Interviewer: The target is the PNT domain of human GA-binding protein alpha chain: AALEGYRKEQERLGIPYDPIQWSTDQVLHWVVWVMKEFSMTDIDLTTLNISGRELCSLNQEDFFQRVPRGEILWSHLELLRKYV

The starting nanobody, numbered sequentially along its chain, is: EVQLLESGGGEVQPGGSLRLSCAASGFSVDLYLMSWYRQAPGKQREWVSTISLSGSIKYAESVKGRFTISRDNAKNTLYLQMSSLRAEDTAVYYCATGDGPGLTTREEDYEYWGQGTLVTVKP

Structure prediction before any mutation:
Amino acid sequence: AALEGYRKEQERLGIPYDPIQWSTDQVLHWVVWVMKEFSMTDIDLTTLNISGRELCSLNQEDFFQRVPRGEILWSHLELLRKYV
Amino acid sequence: EVQLLESGGGEVQPGGSLRLSCAASGFSVDLYLMSWYRQAPGKQREWVSTISLSGSIKYAESVKGRFTISRDNAKNTLYLQMSSLRAEDTAVYYCATGDGPGLTTREEDYEYWGQGTLVTVKP
């Protein structure tokens, strides 16, 4: 369900399935989409103004230091990467 | 409800300056792709400038070096600072927003548009 929702956005907008290939604007698009889908209001976008390569280089500990309330984002990213 | 309201248009002498504003409501200007377009009498609407989610900026060659796009997230407003204005800059200027991740110049990628503000550069 969550995977299928963003897959539709990726197909509509030409965003690569593999997050490692995302531009910084594509990373931020994904963050905003997740924020809207899961009614999140407390994510600071400046913490993720990074490329897909940089995003995918973060281990879980580094990710949560950067995005303390990022549990949904982390879980969704893992899902996207798993089913590339 | 998404609304975009342009203002700041008017008459100006060649070489002059104007600042256009686009007040947004129903969404936050920092979460979406924002652009300026313009349409001169008898011509197709043309892309002027885009600012992306990451703050990346692109300009049409015809305005590069003379126009500056910016946004003020606290006021939820997009701006176009125009300088060194020429007769060919006379047009109705529109702001537009889309949810794409890139610096697209295609009108089809912009879902919401303002009503426009007229800029007249006297001959």
């Amino acid at each position: 369900a969550a995977l299928e929702g963003y897959r539709k956005e990726q197909e509509r907008l030409g965003i690569p399935y593999d997050p490692i290939q995302w531009s910084t604007d594509q990373v931020l698009h994904w963050v905003v989409w997740v924020m809207k889908e899961f009614s999140m209001t407390d994510i600071d976008l400046t913490t993720l103004n990074i490329s897909g390569r940089e995003l995918c280089s973060l281990n879980q500990e580094d990710f949560f230091q950067r995005v303390p309330r990022g549990e949904i984002l982390w879980s969704h990213l893992e899902l996207l990467r798993k089913y590339v | 409800e998404v609304q975009l309201l342009e203002s700041g248009g008017g008459e100006v002498q060649p070489g002059g300056s104007l600042r256009l504003s686009c007040a947004a409501s129903g969404f936050s200007v920092d979460l979406y792709l924002m652009s300026w377009y313009r349409q001169a009498p008898g011509k197709q609407r043309e892309w002027v400038s885009t600012i992306s989610l990451s703050g990346s900026i692109k300009y049409a060659e015809s305005v590069k070096g003379r126009f500056t796009i910016s946004r003020d997230n606290a006021k939820n407003t997009l701006y176009l600072q125009m300088s060194s204005l020429r007769a060919e800059d006379t047009a109705v200027y529109y702001c537009a927003t889309g949810d794409g991740p890139g610096l697209t110049t295609r009108e089809e990628d912009y879902e919401y548009w303002g009503q426009g503000t007229l800029v007249t550069v006297k001959p």

Designer: All the structures and outcomes here are model predictions, not experimental measurements.

Interviewer: The first round pairs L31F in the binder's CDR1 with S54N in CDR2. What happens?

Designer: Predicted affinity falls sharply, so the starting design remains the current lead. There, L31 rests against target V32 and L45, while S54 touches target T24 and hydrogen-bonds to D25 through backbone and side chain. The variant cannot be placed reliably on the target, so contacts cannot tell us which replacement is responsible.

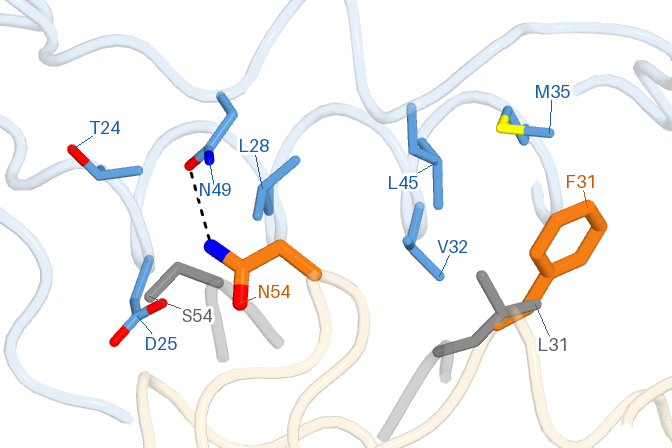
Binder L31F and S54N, with old side chains gray, new ones orange, and target residues including T24, D25, V32 and L45 blue. Throughout, dashed lines are the polar contacts of just the one model drawn; a bond that most other predictions lack is treated as absent in the text.

Interviewer: What about D99T, in CDR3?

Designer: It is expected to hurt, and is dropped. Threonine keeps the backbone hydrogen bond to target H29 and avoids the like charge of E9, but gives up a salt bridge to R12. In this version of the loop, losing that with nothing in return may be the cost.

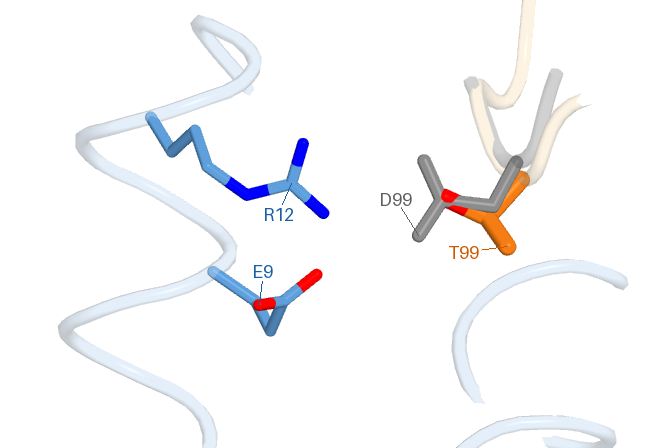
Binder D99T beside target E9 and R12.

Interviewer: And D99E at the same position?

Designer: The prediction is about level, so aspartate stays. The longer glutamate leaves target E9 and R12 and forms a salt bridge with K36, apparently an even trade.

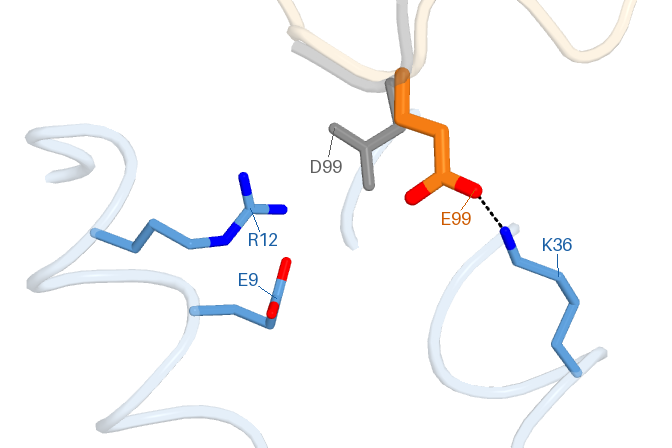
Binder D99E with target E9, R12 and K36.

Interviewer: How does L31F fare alongside P101S in CDR3?

Designer: The pair comes out ahead in the prediction and becomes the current lead. Phenylalanine retains target V32 and L45 and also reaches M35, covering more of a hydrophobic helical surface. Serine keeps proline's contacts with target I15, Q26 and H29 but loses L13, and binder D99 gains a hydrogen bond to target H29. The ring is a plausible contributor, though this round cannot divide the credit.

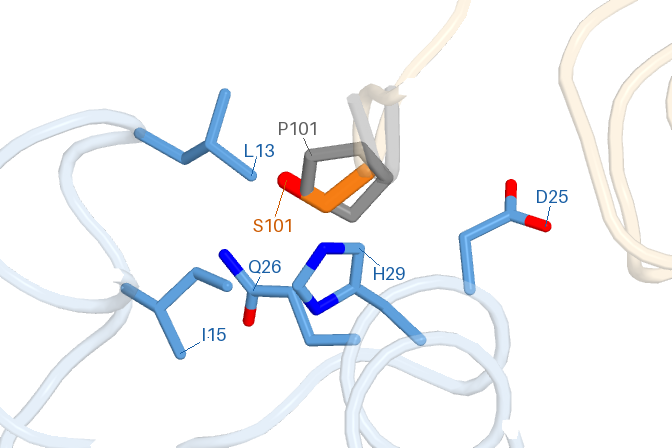
Binder P101S among target L13, I15, Q26 and H29.

Interviewer: What does D30F do in CDR1?

Designer: Predicted affinity hardly moves, and the replacement is not kept. Either side chain only grazes target L45, so the ring finds little to bury itself against. Binder L53 also loses its backbone hydrogen bond to target D25.

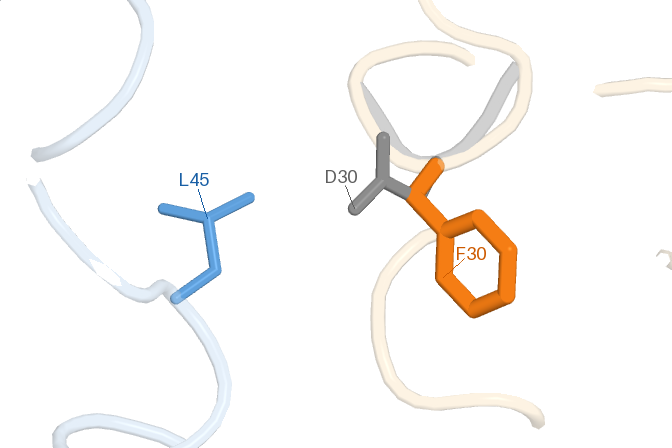
Binder D30F near target L45.

Interviewer: Next come G100L and S101P, neighbours in CDR3.

Designer: Predicted affinity rises, and both enter the current lead. Glycine only brushed target L13 and H29, whereas leucine settles against L13, one hydrophobic side chain on another. The restored proline contacts target D25 as well as I15, Q26 and H29. Binder L53 gains contact with target H29, and binder D99 switches its salt bridge from target R12 to K36. Any of these shifts could contribute.

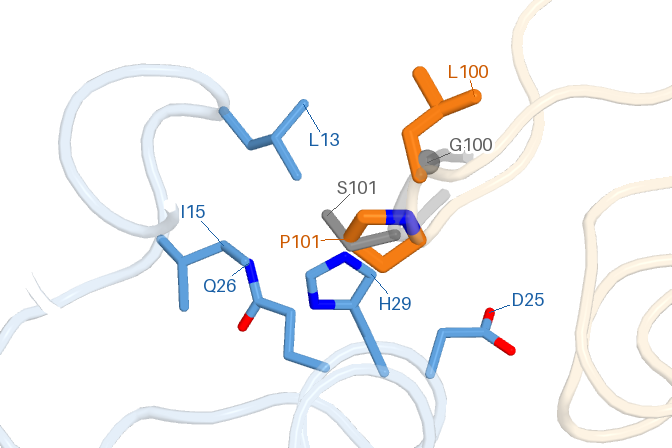
Binder G100L and S101P with target L13, I15, D25, Q26 and H29.

Interviewer: What about F31I together with L103G in CDR3?

Designer: That comes out far behind in the prediction, and neither is kept. Isoleucine holds target V32 but loses M35 and L45. Binder L100 leaves target L13, which binder P101 picks up, and the L53 contact and D99 salt bridge gained last round disappear. Position 103 has no stable target contact either way, though glycine might loosen the loop.

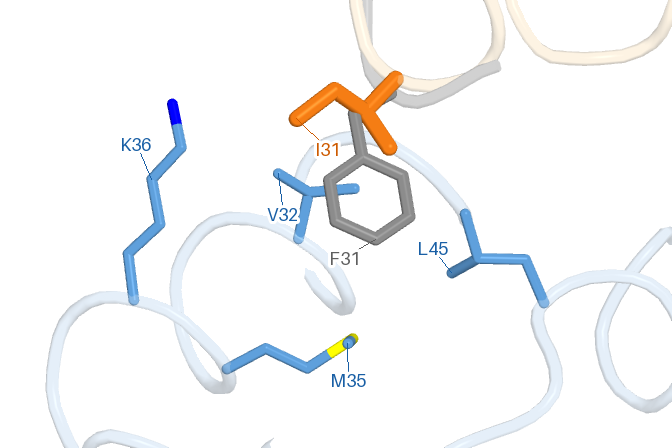
Binder F31I with target V32, M35, K36 and L45.

Interviewer: And F31L with T104V, also in CDR3?

Designer: Predicted affinity drops steeply, so the current lead stands. Leucine retains only target L45, and position 104 makes no lasting contact as either residue. Binder P101 again takes over target L13 from binder L100. In CDR2, L53 loses target H29, and S54 loses a backbone hydrogen bond to target N49. The losses span all three loops and cannot be pinned on one replacement.

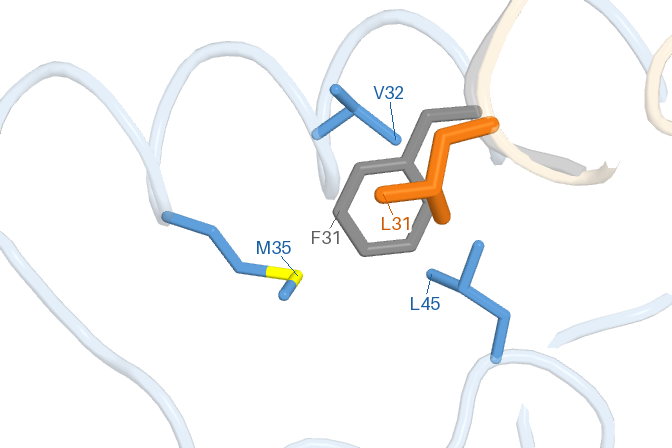
Binder F31L facing target V32, M35 and L45.

Interviewer: What does T104S do alone?

Designer: It is expected to help, and it joins the current lead. Neither threonine nor serine touches the target consistently, so the contacts do not explain the gain.

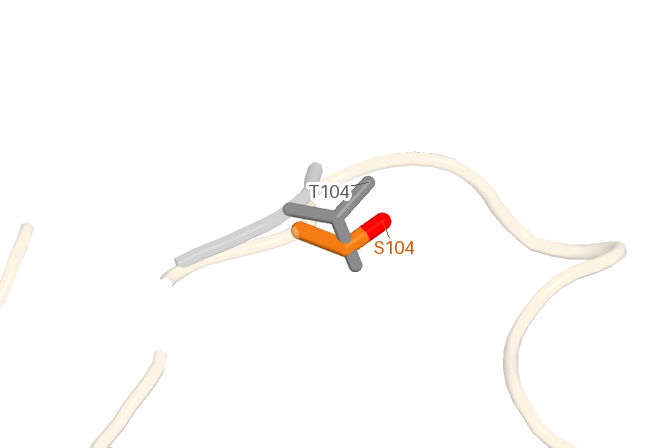
Binder T104S, with no target residue near enough to draw.

Interviewer: The next round puts two tyrosines in CDR3, D99Y and L100Y.

Designer: The prediction is roughly a tie, and neither is carried forward. Aspartate had a hydrogen bond to target H29 and a salt bridge to K36, but sat near the negative E9. Y99 instead lies against target H29 and V32 and hydrogen-bonds to the backbone of H29 and W33. Y100 still covers target L13, while binder P101 trades target D25 for L13. The new contacts may simply offset the lost ones.

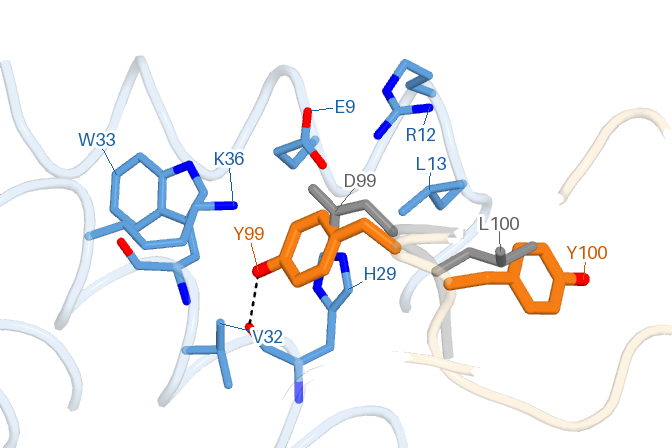
Binder D99Y and L100Y with target residues including L13, H29, V32, W33 and K36.

Interviewer: How about D99N?

Designer: Predicted affinity is essentially unchanged, so D99 remains. Asparagine, a neutral counterpart of aspartate, keeps the hydrogen bond to target H29 while shedding both the attraction to K36 and the repulsion from E9. Those may cancel, which suggests the current lead does not need a charge here.

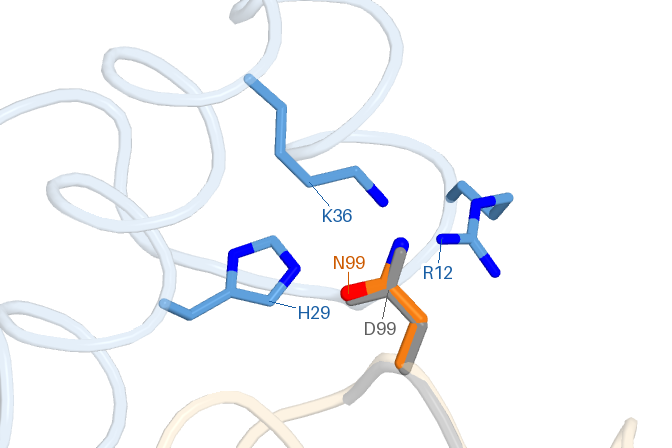
Binder D99N near target R12, H29 and K36.

Interviewer: What happens with F31I by itself?

Designer: Predicted affinity falls, and phenylalanine stays. Isoleucine touches target V32 but no longer M35 or L45. With the position isolated, the likely lesson is that being hydrophobic is not enough: a shorter, branched side chain cannot span the patch as the ring does.

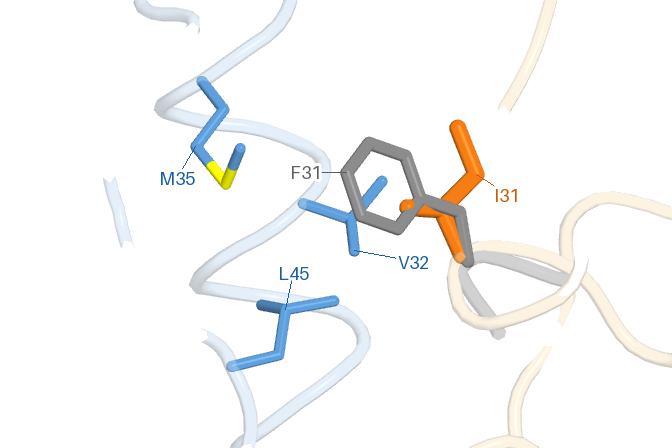
Binder F31I beside target V32, M35 and L45.

Interviewer: And F31W combined with D99Q?

Designer: They come out about even with the current lead in the prediction and are not adopted. Tryptophan covers target V32 and M35 but misses L45. Glutamine replaces the salt bridge to target K36 with a hydrogen bond, and leaves H29 and E9. Binder L53 also loses its backbone bond to target D25. Another aromatic ring seems acceptable at 31, at least in this pairing.

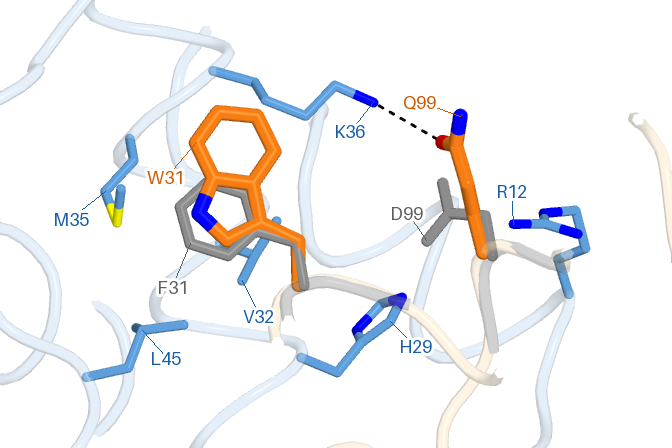
Binder F31W and D99Q with target H29, V32, M35, K36 and L45.

Interviewer: What comes of S54R with L100V?

Designer: They are expected to hurt badly, and both are discarded. In the current lead, S54 fits against target T24 and bonds to D25 and N49, while L100 meets target L13. The variant has no dependable bound arrangement to compare. Arginine may be too bulky for serine's place despite the acidic neighbour, but valine could share the blame.

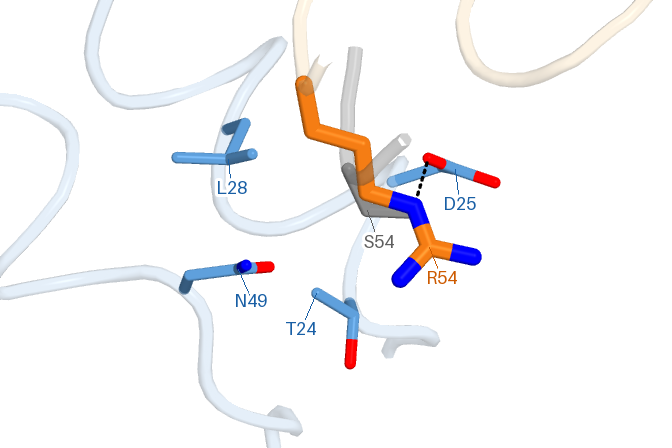
Binder S54R with target T24, D25, L28 and N49.

Interviewer: How do two isoleucines fare, F31I and L100I?

Designer: They come out behind in the prediction, leaving the current lead in place. I31 again loses target M35 and L45, and I100 only skims target L13. Binder P101 gains contact with that leucine, while binder D99 loses its salt bridge to target K36. Since F31I alone gives a similar predicted setback, any cost of L100I is unclear.

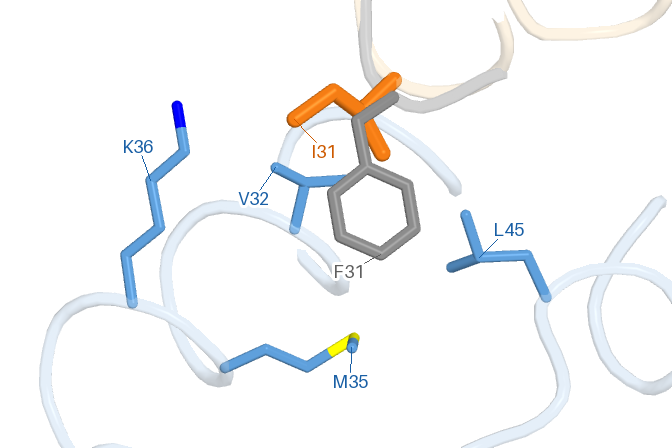
Binder F31I near target V32, M35, K36 and L45.

Interviewer: What about S28T and F31I, both in CDR1?

Designer: Predicted affinity declines, and neither is retained. Position 28 has no steady partner on the target before or after, while I31 keeps only target V32. This resembles F31I alone, so the missing ring is probably explanation enough.

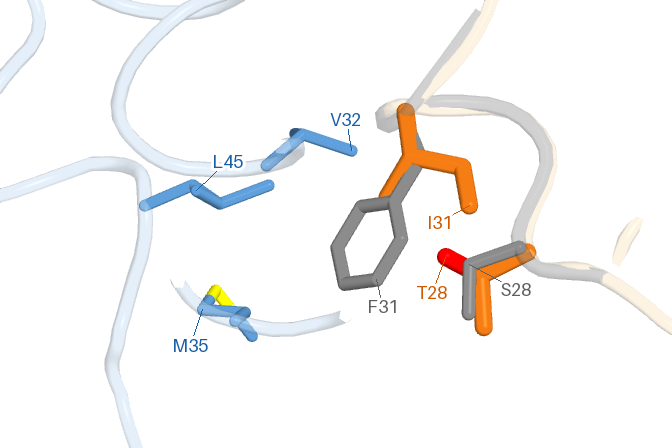
Binder S28T and F31I with target V32, M35 and L45.

Interviewer: And D30I with S54G?

Designer: The combination is expected to hurt and is set aside. Isoleucine makes fuller contact with target L45 than aspartate did. Glycine preserves the backbone bonds to target D25 and N49, but loses serine's side-chain bond to D25 and its contact with T24. Binder L53 loses its backbone bond to target D25 too. The thinner network around that aspartate probably outweighs the added packing.

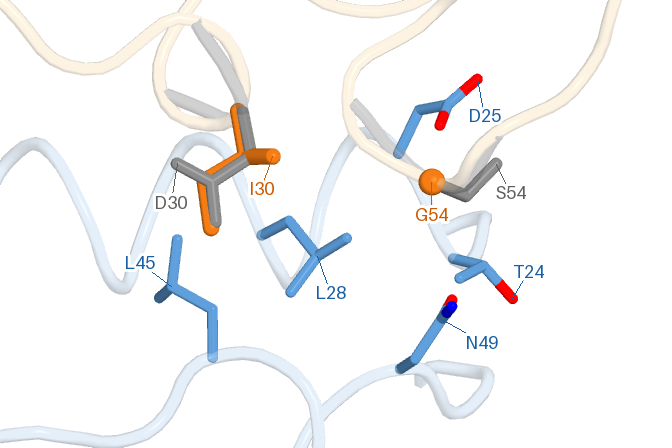
Binder D30I and S54G with target T24, D25, L45 and N49.

Interviewer: Which design is best overall?

Designer: The one carrying L31F, G100L and T104S, with proline back at 101. Its predicted affinity is far above that of the start, and its interface is modelled with confidence: EVQLLESGGGEVQPGGSLRLSCAASGFSVDFYLMSWYRQAPGKQREWVSTISLSGSIKYAESVKGRFTISRDNAKNTLYLQMSSLRAEDTAVYYCATGDLPGLSTREEDYEYWGQGTLVTVKP

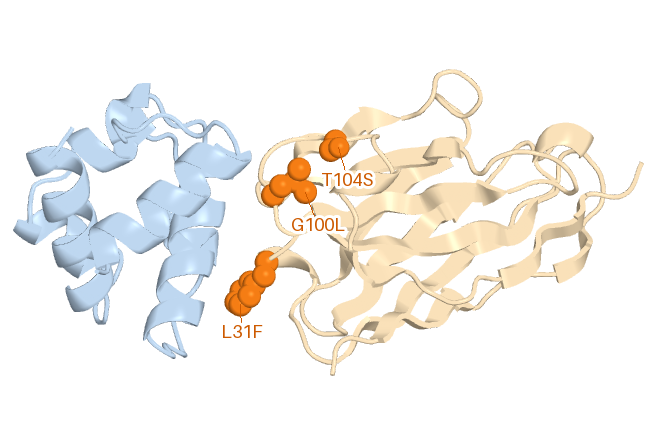
The whole final complex, with the target pale blue, the binder pale orange and side chains that differ from the start as orange spheres.

Interviewer: So what does this target want from a binder?

Designer: The predictions favor an aromatic side chain at binder position 31, with phenylalanine spanning target V32, M35 and L45. In CDR3 they favor leucine at 100 against target L13, together with proline at 101 against target I15, D25, Q26 and H29. Serine is preferred over threonine at 104, for reasons the contacts leave open.

The modelled polar anchor is target D25, hydrogen-bonded by binder S52, the L53 backbone and S54. Binder Y32 adds a bond to target K36, although positions 32, 52 and 53 are never varied. Binder position 99 accepts several side chains that can bond to target H29 or K36, charged or not.

The predictions argue against isoleucine at 31 and, in the starting loop, threonine at 99. They also favor leaving the small serine at 54 alone: every design that changes it comes out behind, though always with a second replacement present.